# Substitutions in a minibinder against an antitoxin toxin-binding domain

The target was the antitoxin Xre/MbcA/ParS-like toxin-binding domain-containing protein.

Target sequence: MGITPTIGTVHAETSRMDFREIVRRLNASLGAAMVSALAGAKDPKASYRWQKENGTIPSDASQARILLAHRAWMMVSDVDGEQVARQWFLGANPWLDEISPVEAIHQDRFKAVIDAAEAMSSGGYNG

Starting binder sequence: MTQKEIDEANSREHEELMAELAVIGKEFAEAKAELEELVRQGRENSPRGREIQERINELRRQREPVRQRKIALLEKVDADL

The two are predicted to dock like this:
Amino acid sequence: MGITPTIGTVHAETSRMDFREIVRRLNASLGAAMVSALAGAKDPKASYRWQKENGTIPSDASQARILLAHRAWMMVSDVDGEQVARQWFLGANPWLDEISPVEAIHQDRFKAVIDAAEAMSSGGYNG
Amino acid sequence: MTQKEIDEANSREHEELMAELAVIGKEFAEAKAELEELVRQGRENSPRGREIQERINELRRQREPVRQRKIALLEKVDADL
């Protein structure tokens, strides 16, 4: 009648729950459509599905983008708050050739995004 | 329109906006790099330097409405969730 989970199934669900917490936090702060966009998903609703316990699992590329975005979000948010971090993700960034961090993450410019977040969080964001 | 059709249209519009921003962004990076070289040479106010500055301003004007359309699209999608 029911399916008894194996050890591998429990491990896989635990790993998805850790990543799903990151997705939930980013969705709550930035919006699921923005998280979908930076992750490279065609469907801007994708990250809403990724946050659900029984939801789909993003591709490896999308997971890497989400993990990078979460790191940048923590760097900016910890110093300047979540609303500033949201505006930072959307705005043209002089450290990123005046594209937004959302666009840069989608393009896999990971080092540049972290450098820009460091510049923002250290107070070195001078334009 | 069905919800499936709406979602597909939003996805297509999002892809088109991202592609347009990528093209503008590449052109902007190239123009800015050339201007930075001219500044290093003290030639930013030469005829070529002024042409590049105007190109950069054109690219900013092109980019901003595209960025705003993307933001509005993403906000619309989130409001439907």

All structures and changes in binding were predicted by computation, and none was confirmed by measurement.

Trial 1. Of the starting design and its D78L variant, the starting design was by far the better predicted binder, and it remained the working design. In the binder's second helix, D78 had rested against target G31 and A33 and hydrogen-bonded to the backbone of A32 and A33. Leucine's side chain cannot accept such bonds, which may be why the variant could not be placed reliably on the target.

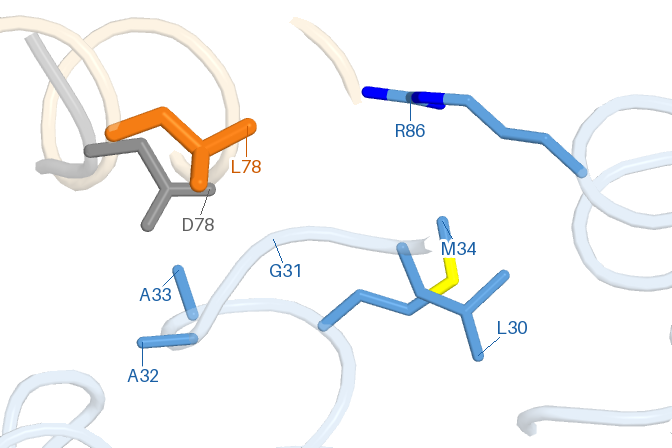
D78L laid onto the earlier design's pose, with the old side chain in gray, the new one in orange and target residues, including G31, A32 and A33, in blue. Each close-up shows one of several predicted models, with close polar atoms joined by dashes; the text counts only contacts that most of the models share.

Trial 2. The binder with L81D was predicted to underperform the working design. L81, in the loop that ends the binder, had lain against target K45 and Y48. The variant had no dependable pose, but aspartate probably suits the tyrosine ring and lysine's hydrocarbon stem less well than leucine does.

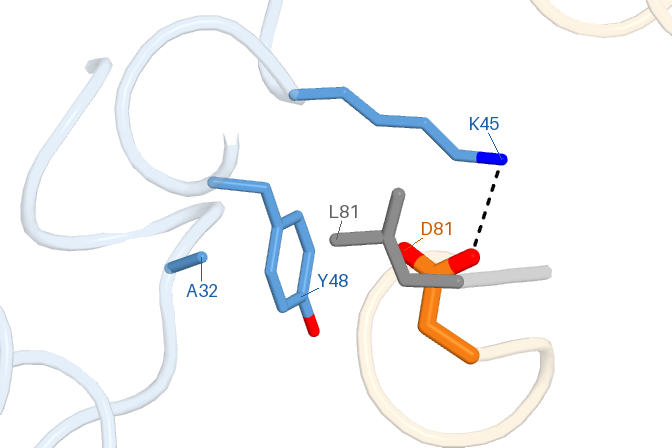
L81D beside target A32, K45 and Y48.

Trial 3. With H14L, predicted binding grew much stronger, and this variant became the working design. In the first helix, H14 had contacted target A37, whereas leucine lay against both A37 and P44, plausibly a better fit for these nonpolar residues. Elsewhere, binder K70 gained a hydrogen bond to target S100, and binder D80 a salt bridge to target K45.

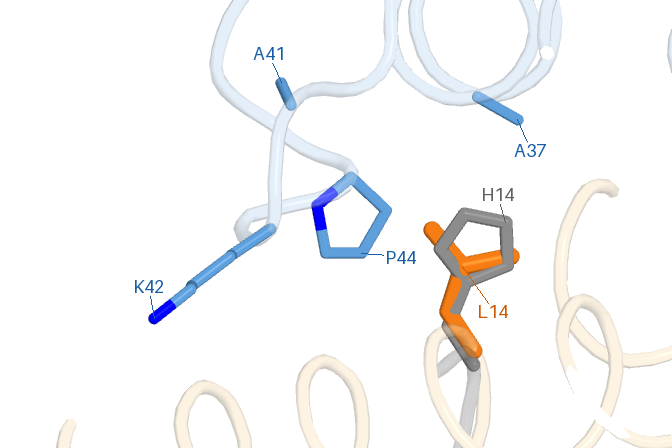
H14L among target A37, A41, K42 and P44.

Trial 4. Between the working design and the N10S variant, neither was clearly the better predicted binder, so N10 stayed. Both side chains only grazed target P44 from the first helix, which suggests there was little to gain or lose.

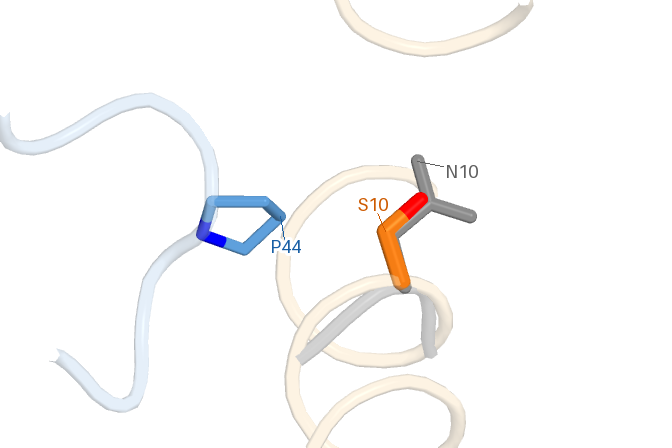
N10S near target P44.

Trial 5. The binder with L14F fell far short of the working design in predicted binding. Phenylalanine kept the contacts with target A37 and P44 and added K42, so the contacts alone did not explain the loss. Its rigid ring may have been too bulky for the site.

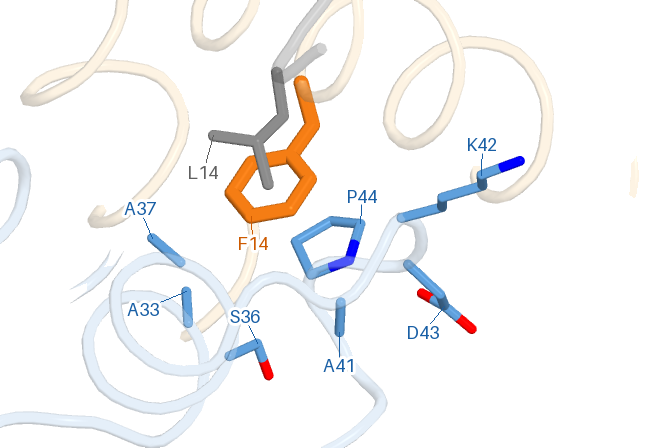
L14F with target A37, K42, P44 and their neighbours.

Trial 6. For the F28R variant, computed binding strength shrank sharply. F28, in the first helix, had lain across target D97 and E98. Arginine made a salt bridge to E98 instead, while binder K32 lost its bridge to target D97. Even on this acidic loop, a broad ring seemed more useful than another positive charge.

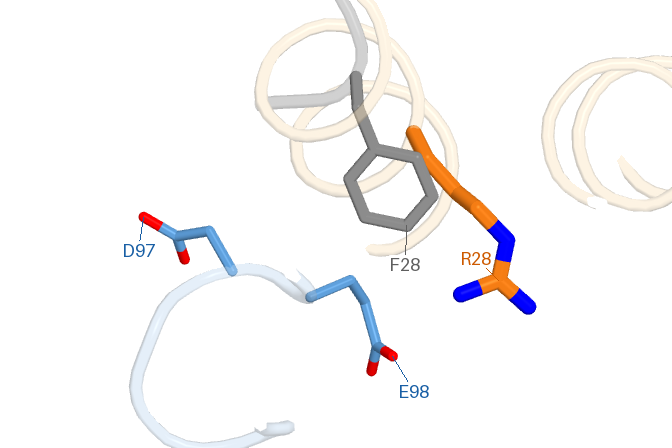
F28R beside target D97 and E98.

Trial 7. Given the D7W variant and the working design, the prediction strongly favored the working design. D7, early in the first helix, had nestled against target K45 and formed a salt bridge with it. The variant had no trustworthy pose, and either the missing charge or the added bulk could have been responsible.

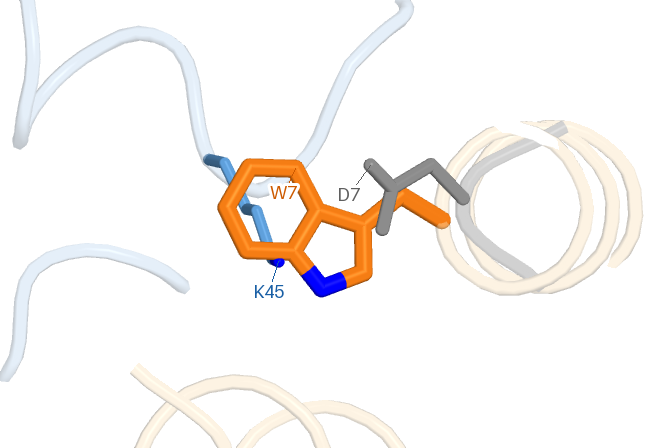
D7W laid onto the earlier design's pose, beside target K45.

Trial 8. The binder with D78L, this time alongside L14, was predicted to underperform the working design by a wide margin. The substitution again removed the group that bonded to the backbone of target A32 and A33, and again the placement was uncertain. Leucine at binder position 14 apparently could not compensate.

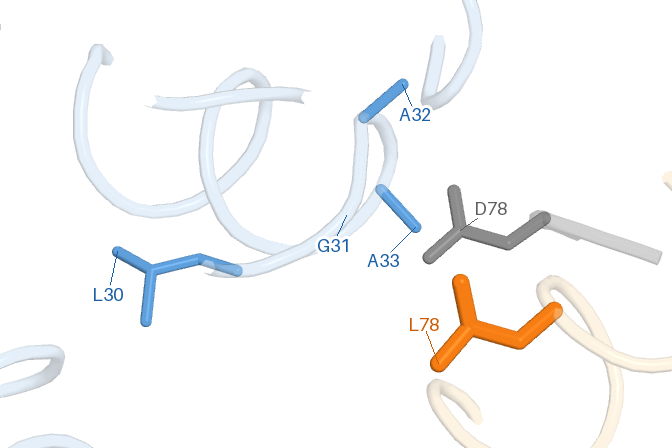
D78L beside target L30, G31, A32 and A33.

Trial 9. With D78F, modelled binding weakened greatly, and no reliable pose emerged. Target A32 and A33 lie at the start of a helix, where exposed backbone NH groups commonly welcome a carboxylate. The losses with both leucine and phenylalanine suggest that nonpolar surface could not replace the hydrogen bonds of binder D78.

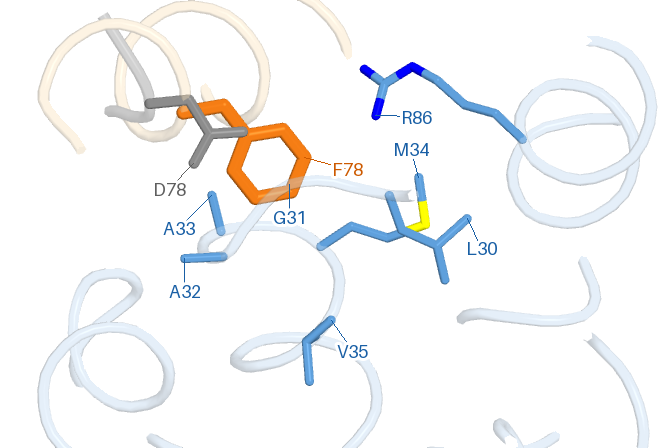
D78F laid onto the earlier design's pose, near target L30 through V35 and R86.

Trial 10. Of the working design and the L14V variant, the working design was much the better predicted binder. Valine held no consistent contact with the target, probably being too short to reach A37 and P44. Binder V77 and D80 also lost hold of target K45, and binder K70 of target S100, although binder E75 gained a salt bridge to target R86.

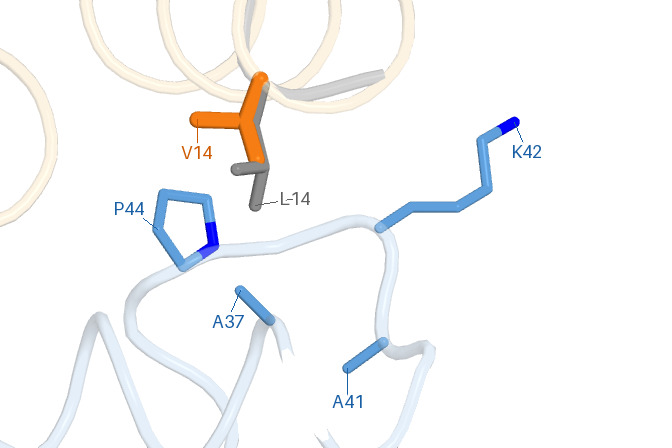
L14V with target A37, A41, K42 and P44.

Trial 11. The binder with L74S trailed far behind the working design in predicted binding. From the second helix, L74 had pressed against target A33 and M34, which serine only brushed. Other contacts shifted both ways: binder K70 reached target M34, for example, while binder L14 left target A37. A small polar side chain probably left this nonpolar patch poorly covered.

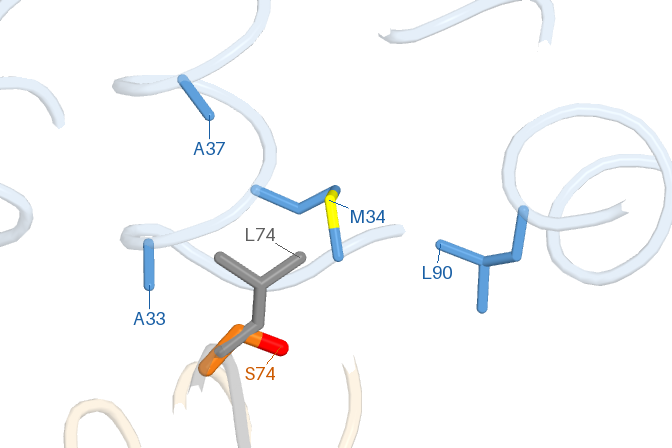
L74S among target A33, M34, A37 and L90.

Trial 12. For the S11Q variant, expected binding strength dropped steeply. S11, in the first helix, had hydrogen-bonded to the backbone of target K42 in the starting design, but in the working design it only skimmed K42, D43 and P44. Those light contacts did not explain the drop, and the variant's pose was uncertain. There may have been no room for a longer side chain.

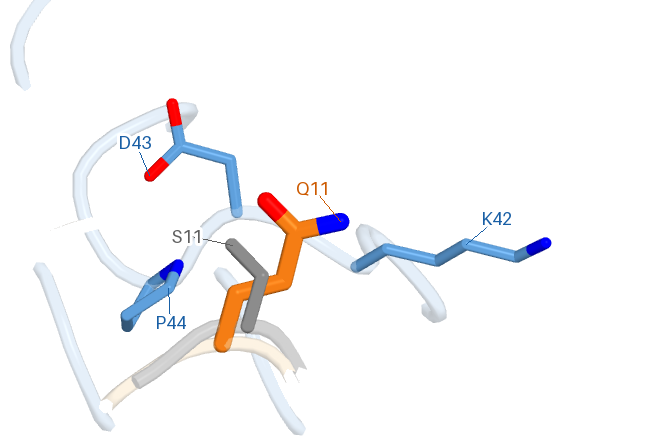
S11Q beside target K42, D43 and P44.

Trial 13. Neither the L14Q variant nor the working design clearly led in predicted binding, so L14 was kept. Glutamine preserved the contacts with target A37 and P44 and added a hydrogen bond to the backbone of A41, with mixed gains and losses elsewhere. Shape seemed to matter more than polarity here, since leucine and glutamine both reach farther than valine and lack the rings of histidine and phenylalanine.

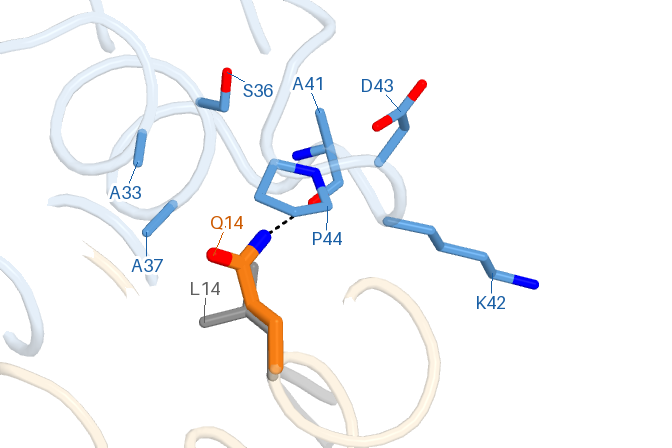
L14Q with target A37, A41, P44 and their neighbours.

Trial 14. The binder with I71R was computed to bind far less well than the working design. I71, in the second helix, had sat against target L90, and arginine traded that packing for a hydrogen bond to the L90 backbone. Among other shifts, binder D80 lost its salt bridge to target K45. The new bond was apparently a poor exchange for the nonpolar contact.

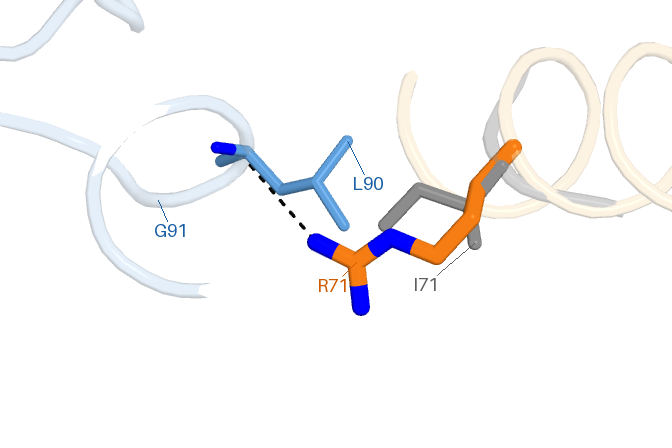
I71R beside target L90 and G91.

Trial 15. With R60N, predicted binding strength fell a long way. Asparagine still touched target E98 from the second helix but could not keep arginine's salt bridge. Binder R63 lost its own bridge to E98 too, and binder L14 and L21 lost packing contacts. Gains at binder R67 and E75 did not make up the difference, suggesting that charge pairing at E98 helped seat the wider interface.

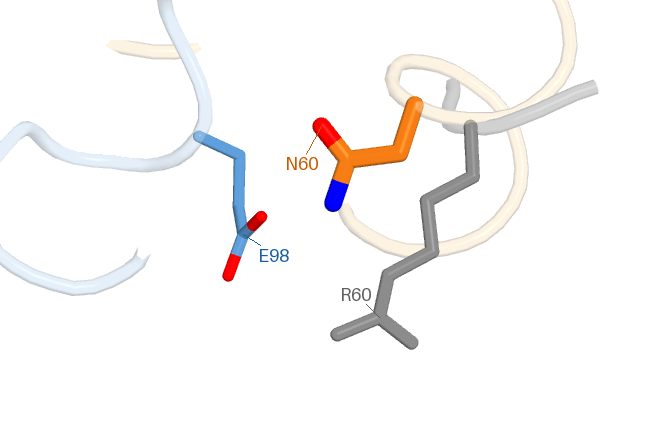
R60N beside target E98.

Trial 16. Of the working design and the K70Q variant, the variant was the better predicted binder, and it became the working design. K70, in the second helix, had made a hydrogen bond to target S100 and a salt bridge to E103, whereas glutamine merely grazed target V102. Binder R67, however, now paired with target E103 and lay against A92. Removing the lysine may have let this neighbouring arginine take a better position.

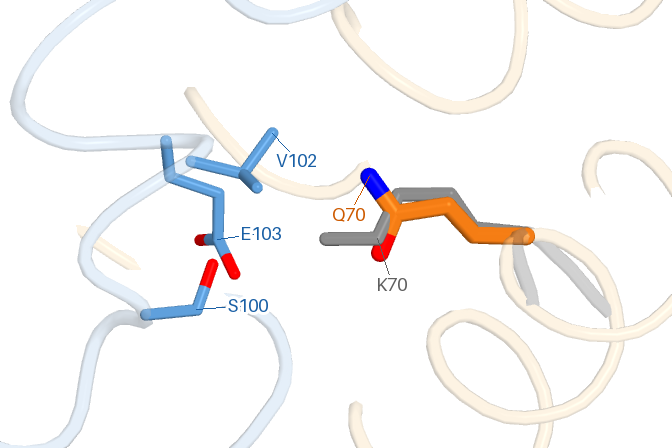
K70Q near target S100, V102 and E103.

Trial 17. The binder with E15Q roughly matched the working design in predicted binding, and the substitution was not kept. E15, in the first helix, had only lightly touched target K42. Glutamine made fuller contact with no clear benefit, so the negative charge seemed dispensable.

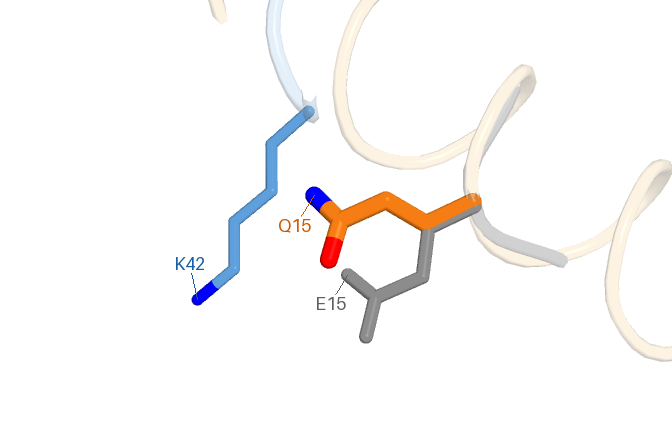
E15Q beside target K42.

The best design overall carried H14L and K70Q. It was predicted to bind far better than the starting design, with a confidently modelled interface.

Final binder sequence: MTQKEIDEANSRELEELMAELAVIGKEFAEAKAELEELVRQGRENSPRGREIQERINELRRQREPVRQRQIALLEKVDADL

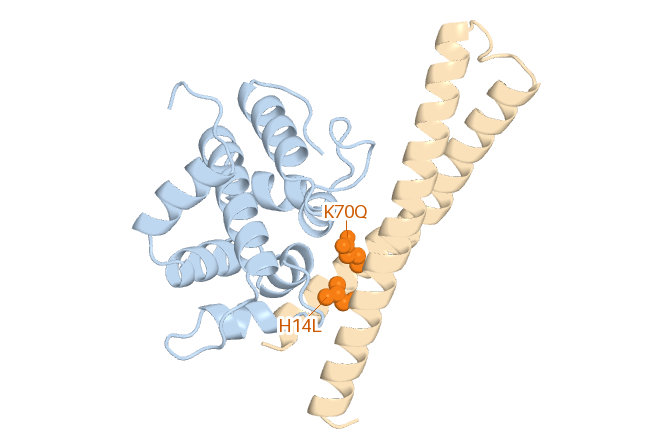
The whole final complex, with the target in pale blue, the binder in pale orange and the side chains changed by H14L and K70Q as orange spheres.

The predictions favored a binder with nonpolar side chains at several sites: L74 on target A33 and M34, I71 on target L90, L81 on target K45 and Y48, and F28 across target D97 and E98. Charged or polar replacements at these positions weakened predicted binding, even when they formed new bonds. Against target A37 and P44, binder position 14 did best with a medium-length, flexible side chain, leucine or glutamine, and much worse with a ring or with valine.

The favored polar anchors were binder D78 at the backbone of target A32 and A33, binder D7 at target K45, and binder R60 at target E98. The predictions also preferred glutamine to lysine at binder position 70, where it left target E103 to binder R67, and they tolerated the mild changes tried at binder positions 10 and 15. They argued against replacing either anchoring aspartate with a bulky nonpolar residue, removing the charge of R60, or lengthening the binder's small S11.